Scientist: The target is a regulatory protein from unclassified Caudoviricetes: MPRLAKSKEDKQRQSLVDAIDLYMIGKIRSGADSRTAARSLGIPYSTLNKRRQNPGSFTLREIQFIANVLNVSVPSLLGEKD

The starting antibody Fv is: VH: EVQLVESGGGLIQPGGSLRLSCVVSGFTSSIYVISWIRQAPGKGLEWVSVIFDLGDTKYADSVKGRFTISRDSSQNTLYLQMNSLRAEDTAVYYCARDVLLFDAWGQGTLVTVSS VL: DIQMTQSPSPLSASVGDRVTITCQASQDDDLSINWYQQKPGKAPKLLIHDTDSLEAGVPSRFSGSGSGTDFTFTISSLQPEDIATYYCQQNDTSPRTFGGGTKVEIK

Modelled complex:
Amino acid sequence: MPRLAKSKEDKQRQSLVDAIDLYMIGKIRSGADSRTAARSLGIPYSTLNKRRQNPGSFTLREIQFIANVLNVSVPSLLGEKD
Amino acid sequence: EVQLVESGGGLIQPGGSLRLSCVVSGFTSSIYVISWIRQAPGKGLEWVSVIFDLGDTKYADSVKGRFTISRDSSQNTLYLQMNSLRAEDTAVYYCARDVLLFDAWGQGTLVTVSS
Amino acid sequence: DIQMTQSPSPLSASVGDRVTITCQASQDDDLSINWYQQKPGKAPKLLIHDTDSLEAGVPSRFSGSGSGTDFTFTISSLQPEDIATYYCQQNDTSPRTFGGGTKVEIK
């Protein structure tokens, strides 16, 4: 549900979803199936879709693993400066 | 809320050309992948074409060489250029968001190819 | 391309019946199968993704299952508002292909 103004948390959540979507699109473009692409992020495909619809539900472990796969820091993944 | 609105359908003679438009709005990201999917009257759904975030495209064999999917410079509007139209291209044409799932669809626009 | 074969093609059932629709893939490729509902004159609506995961707001009478090449979609107790055509779709490899659809009608 949208709020009056985007909070810092809303921007962080959008940054996370954008990074995941770019990664997944890149994998699918190169011929990976969706389940395999999601597993490379350490998350089952159906779980990843649920998380993307509600990004506050990502666990810290999931965020840390995704950051490692994408070779970025956790702050960078959330749209912050290092 | 994501919205997709198709337009440009109509009646056209075999061998003719038509360009469909899909205007997208309400995306929270500028990164999106859009497919065209069609449905002949009384028939099932057929995927037609996709344009990916970097502008690369893929086509169903049934339309390859005749249809071209493209995106405008703002990337808020997508087009399907349909050339050398045949009677079997008669269908409602939907555009759909295709990042991971076809989770948002337009209302469709009817293309009729008939003498 | 992975071809999806649905059966039965038309299906007649009574309100309250358990309805089962099957979908068979032409090859086993660790498929993720989606199920869509389409009512006349409307765009398709995604009900189930990744074989068995219900979309938000979808009634629990809808379910999906399957593996390999054989997938099923079930309505546990058919309601009048469930009259529609249902499509399976493989959502793993390009092109993402659809089954031929199953029109569900009330007897």

Colleague: All structures and effects here come from computed predictions, not measurements.

Scientist: Numbering each chain sequentially, with H: for heavy, L: for light and no prefix for the target, what does H:F52L do?

Colleague: It is predicted to impair binding. The phenylalanine in CDR-H2 only grazes I25 and R29, yet with leucine the model cannot place the antibody confidently. The ring may matter more than its sparse contacts suggest.

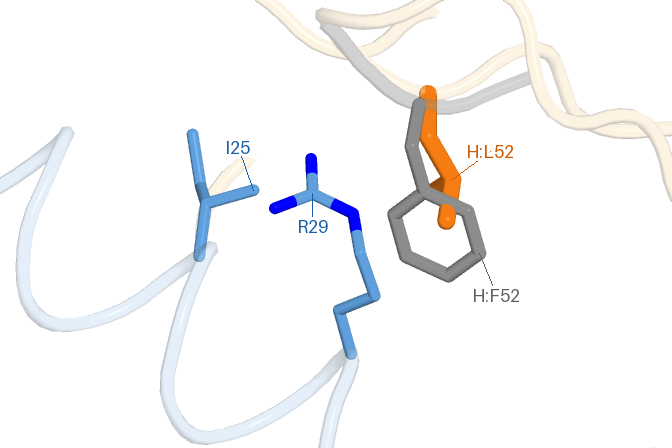
H:F52L near I25 and R29, with the old side chain gray, the new one orange and target residues blue. Throughout, dashed lines are the polar contacts of just the one model drawn; the text follows the consensus of the predictions, so the two can differ.

Scientist: And H:L100F, in CDR-H3?

Colleague: Predicted affinity holds steady. Phenylalanine keeps leucine's packing against M24, Y45 and R52 and its backbone hydrogen bond to Y45, and also reaches I28. There seems to be room for a ring, but no reward, so leucine stays.

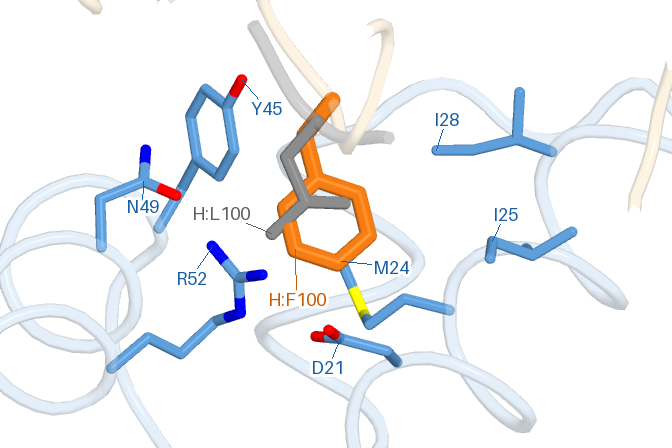
H:L100F among M24, I28, Y45 and R52.

Scientist: What about L:S32Y/L:D50T?

Colleague: That mutant is less likely to bind, by the model, and has no reliable pose. L:S32 lies at the edge of R35 and Y45, while L:D50 forms a salt bridge with R35, rests against Y45 and S46, and hydrogen-bonds to the S46 backbone. Lost charge or added bulk could be responsible.

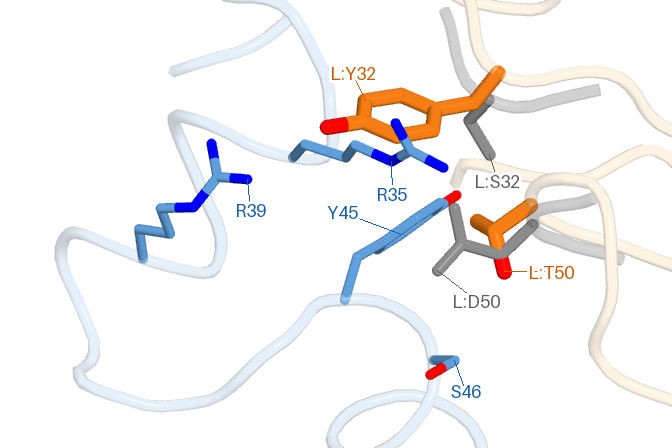
L:S32Y/L:D50T laid onto the earlier pose, near R35, Y45 and S46.

Scientist: How does L:D29L fare?

Colleague: Predicted affinity increases greatly, making this the best design so far. The aspartate in CDR-L1 has no stable contact, and leucine merely brushes R35, but the interface shifts elsewhere. H:F52 settles against I28 and R29, and the H:V99 backbone hydrogen-bonds to R52. Meanwhile H:V99 leaves I25, H:L101 leaves N49, and H:L100 loses its bond to Y45. The benefit is probably indirect, perhaps through the loop's shape.

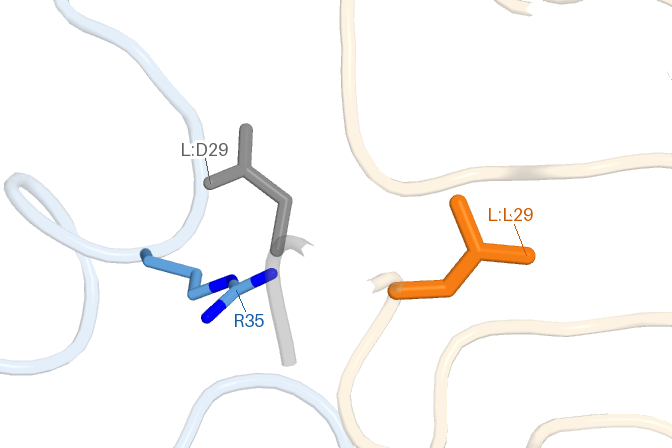
L:D29L near R35, with the old binder laid onto the new pose.

Scientist: Building on that, what does L:S94Y do?

Colleague: It lowers predicted affinity. Tyrosine reaches from CDR-L3 to I28, where serine has no lasting contact, and H:L100 regains its bond to Y45. However, H:L101 and L:H49 come off Q53, and L:D50 off K50. The new contact may tilt the antibody away from that helix.

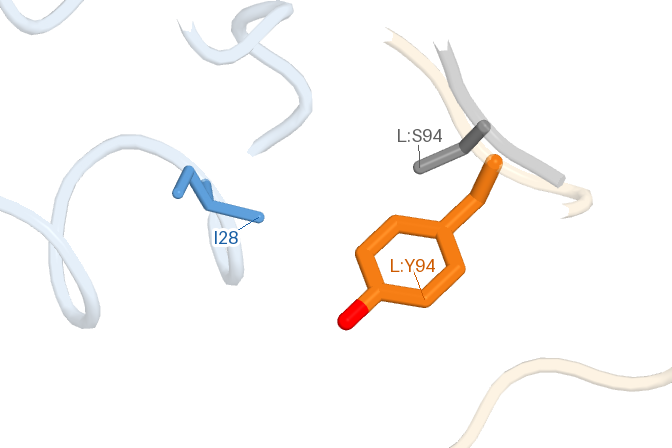
L:S94Y beside I28.

Scientist: What happens with H:L100I?

Colleague: Predicted affinity drops sharply. Leucine lies against M24 and R52, whereas isoleucine keeps only R52. The H:V99 bond to R52 also goes, despite new light-chain hydrogen bonds to N49 and Y45. Since phenylalanine is tolerated, branching next to the backbone may be what fits poorly.

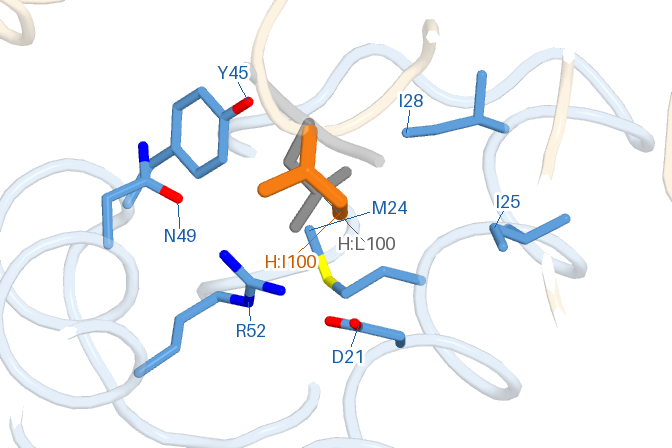
H:L100I near M24, Y45 and R52.

Scientist: And H:F52Y?

Colleague: The model sees no real change. Tyrosine retains the packing on I28 and R29, though not on I25. Taken with the leucine result, this suggests a preference for an aromatic ring. Phenylalanine stays.

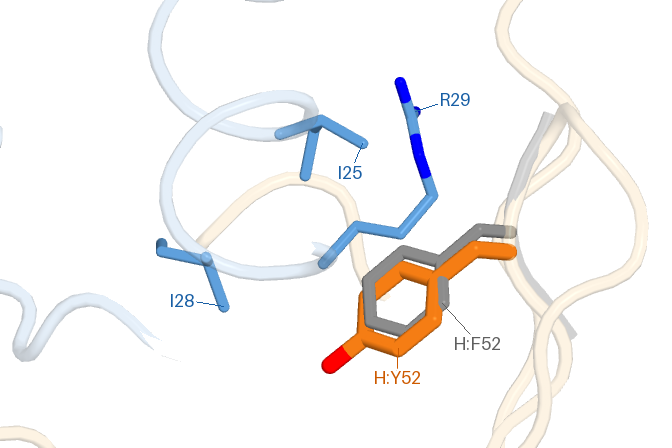
H:F52Y beside I25, I28 and R29.

Scientist: What about H:S29H, in CDR-H1?

Colleague: Predicted binding is about the same, so it is not kept. Serine skims Q14 and D18, and histidine hydrogen-bonds to D18. An exposed bond like this may gain little over bonding with water.

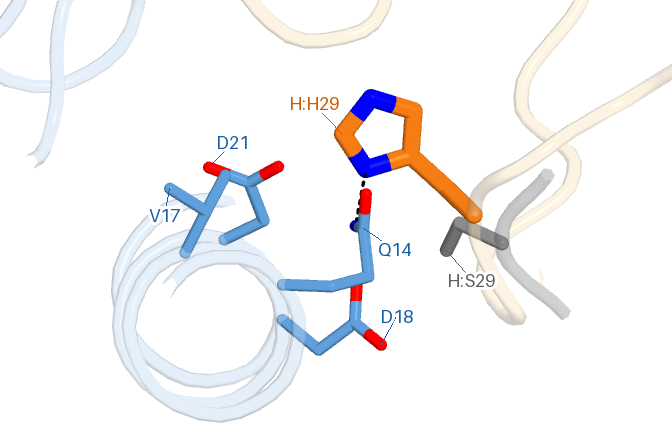
H:S29H near Q14 and D18.

Scientist: How does H:L101H/L:L29H do?

Colleague: It is predicted to impair binding severely. In the best design so far, H:L101 rests on Q53 and L:L29 sits at the fringe of R35. With both leucines replaced by more polar rings, no dependable pose emerges, and neither replacement can be singled out.

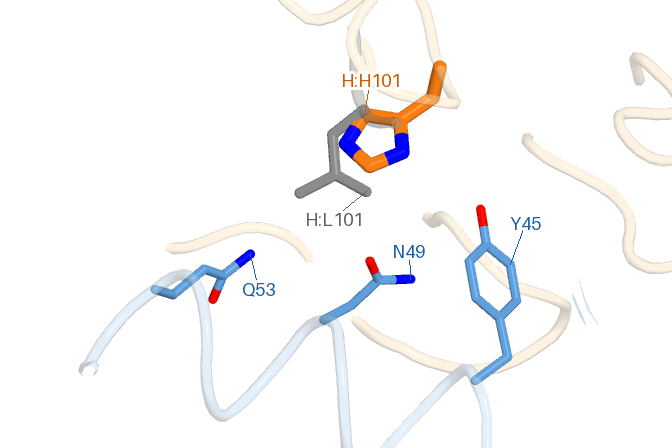
The H:L101H replacement near Y45, N49 and Q53.

Scientist: And L:D30S/L:H49R?

Colleague: By the model, that mutant is far less likely to bind, and its placement is uncertain. L:D30 lightly touches R35, and the framework residue L:H49 lies against K50 and Q53. Both replacements make the antibody more positive opposite basic side chains, a plausible cause.

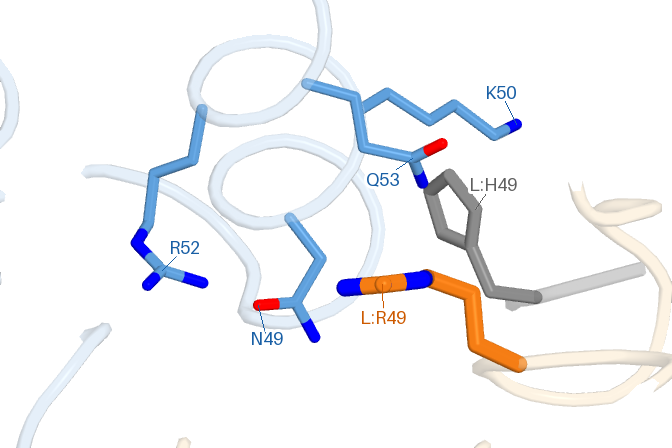
The L:H49R replacement near N49, K50, R52 and Q53.

Scientist: What does L:L29K do?

Colleague: Predicted affinity decreases steeply. Lysine loses leucine's faint contact with R35, neighboring L:D28 loses its salt bridge and backbone hydrogen bond to that arginine, and L:H49 leaves K50. Repulsion may contribute, but aspartate also does much worse than leucine, so the position seems to favor a nonpolar side chain.

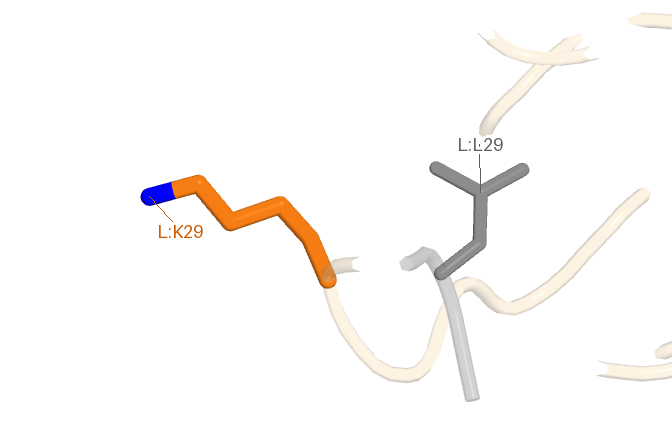
L:L29K, with the old binder laid onto the new pose and no target residue close enough to draw.

Scientist: What about H:V33I/H:L101V?

Colleague: The pair causes a large fall in predicted affinity. Isoleucine at H:33 still meets I25, but the shorter valine at H:101 no longer reaches Q53, and H:F52 comes away from I28 and R29. Either crowding at the first site or lost reach at the second could explain it.

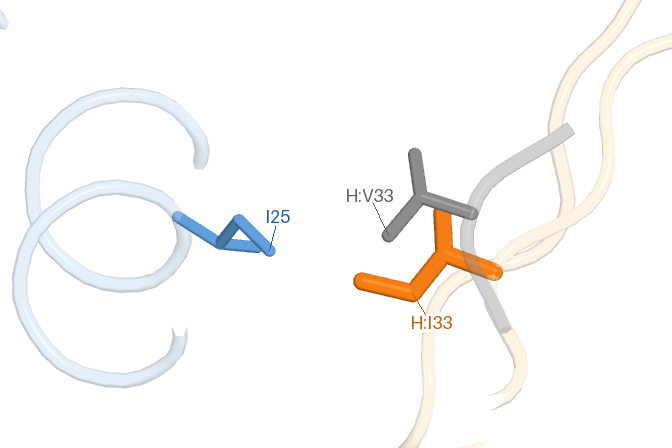
The H:V33I replacement beside I25.

Scientist: And H:D53E?

Colleague: It leaves predicted affinity essentially unchanged, and aspartate stays. Both acids form a salt bridge with R29, and the longer glutamate also touches L22. Side-chain length appears to matter little while that pairing survives.

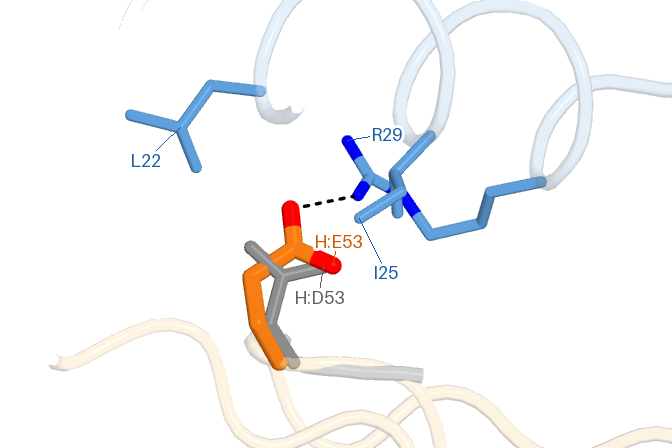
H:D53E near L22, I25 and R29.

Scientist: How does H:L100G/L:N91W fare?

Colleague: Binding is predicted to be greatly impaired, with no trustworthy pose. Glycine removes the side chain lying against M24 and R52, while tryptophan adds bulk where L:N91 just grazes S34, Y45 and N49. A cavity, crowding or both may be at fault.

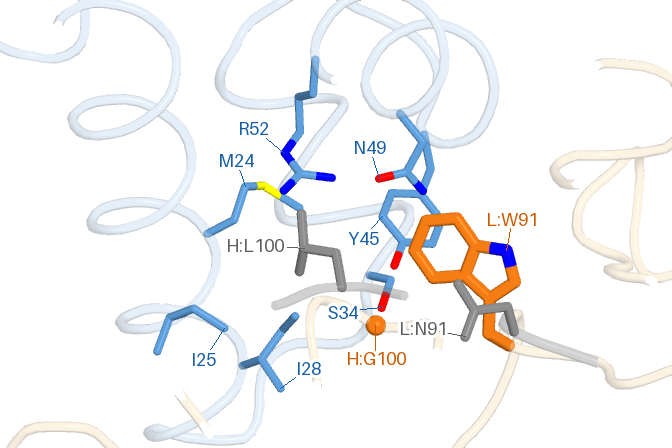
H:L100G/L:N91W laid onto the earlier pose, near M24, S34, Y45, N49 and R52.

Scientist: What about L:N91M alone?

Colleague: The model makes it much less likely to bind. Methionine gains a backbone hydrogen bond to S34, but acidic L:D92 moves close to D33. H:I31 and H:V99 leave D21, and the H:V99 bond to R52 breaks. A side chain larger than asparagine may push the heavy chain out of position.

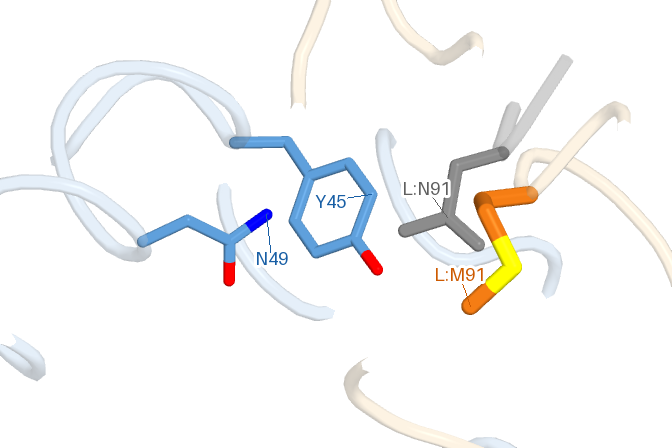
L:N91M near Y45 and N49.

Scientist: And H:L100M/H:L101Y?

Colleague: Predicted affinity decreases. Methionine keeps M24 and R52, adds D21, I25, I28 and Y45, and makes a backbone hydrogen bond to Y45. Tyrosine adds N49 and a hydrogen bond to Q53. Yet the H:V99 bond to R52 is lost, as is L:S53's contact with K50. More contacts need not mean a better fit.

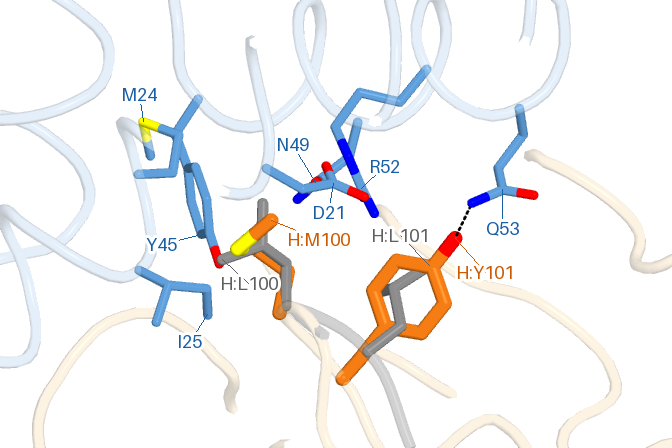
H:L100M/H:L101Y among D21, M24, I25, Y45, N49, R52 and Q53.

Scientist: What does H:I31L/L:S53Y do?

Colleague: It is predicted to improve binding and becomes the best design so far. Leucine in CDR-H1 keeps D21 and L22 while trading D18 for I25, a better match for a nonpolar side chain. Tyrosine in CDR-L2 extends serine's contact with K50 to Q53, which H:L101 now leaves. H:V99 regains I25, L:H49 meets N49, and the L:D50 backbone hydrogen-bonds to K50. Either replacement, or both, may supply the gain.

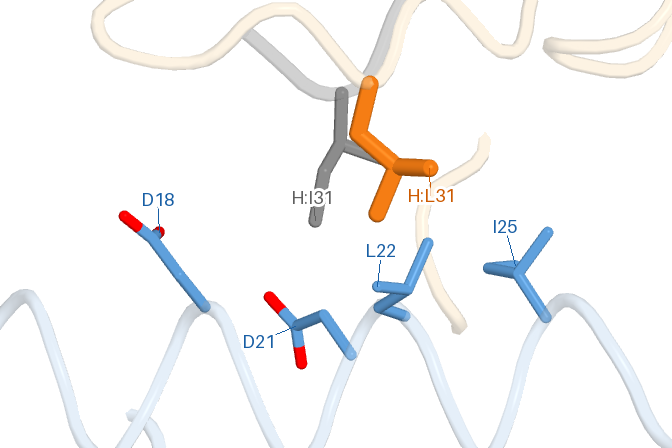
The H:I31L replacement near D18, D21, L22 and I25.

Scientist: From there, what about L:L31I?

Colleague: Predicted affinity falls a long way. Both side chains rest on S46, so the local contact doesn't explain it. Elsewhere H:D56 gains a salt bridge with R29, but H:F52 leaves I28, and both H:L100's packing and H:V99's bond to R52 are lost. Altered branching may reshape CDR-L1 and shift the whole pose.

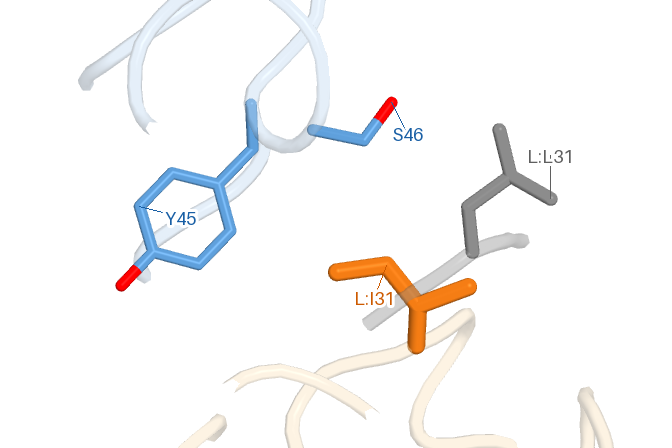
L:L31I near Y45 and S46.

Scientist: Which design is best overall?

Colleague: The one carrying L:D29L/H:I31L/L:S53Y, which has a confidently modelled interface and is predicted to bind far better than the start: VH: EVQLVESGGGLIQPGGSLRLSCVVSGFTSSLYVISWIRQAPGKGLEWVSVIFDLGDTKYADSVKGRFTISRDSSQNTLYLQMNSLRAEDTAVYYCARDVLLFDAWGQGTLVTVSS VL: DIQMTQSPSPLSASVGDRVTITCQASQDLDLSINWYQQKPGKAPKLLIHDTDYLEAGVPSRFSGSGSGTDFTFTISSLQPEDIATYYCQQNDTSPRTFGGGTKVEIK

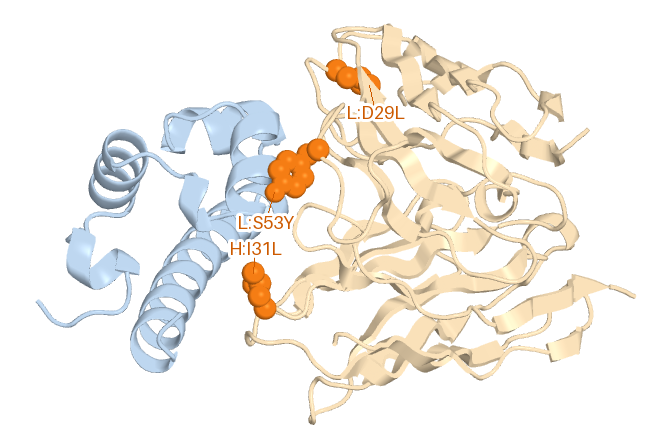
The final complex, with the target pale blue, the binder pale orange and side chains that differ from the start as orange spheres.

Scientist: So what does this target want from a binder?

Colleague: The predictions favor nonpolar packing along the helix bearing L22, M24, I25 and I28. That means leucine at H:31, valines at H:33 and H:99, an aromatic ring at H:52, and leucine or phenylalanine at H:100. The backbone bond from H:V99 to R52 looks worth protecting, since several poorer mutants lose it.

Around that core, acids meet the target's basic residues: aspartate or glutamate at H:53 for R29, L:D28 and L:D92 for R35, and L:D52 for K50. L:H49, L:D50 and L:Y53 cover the stretch from S46 to Q53. Leucine is favored at L:29, apparently for an indirect role.

The predictions argue against added positive charge near R35 or K50, isoleucine at H:100 or L:31, and more bulk at L:91 or L:94. Extra contacts tend not to help when they disturb the existing pose.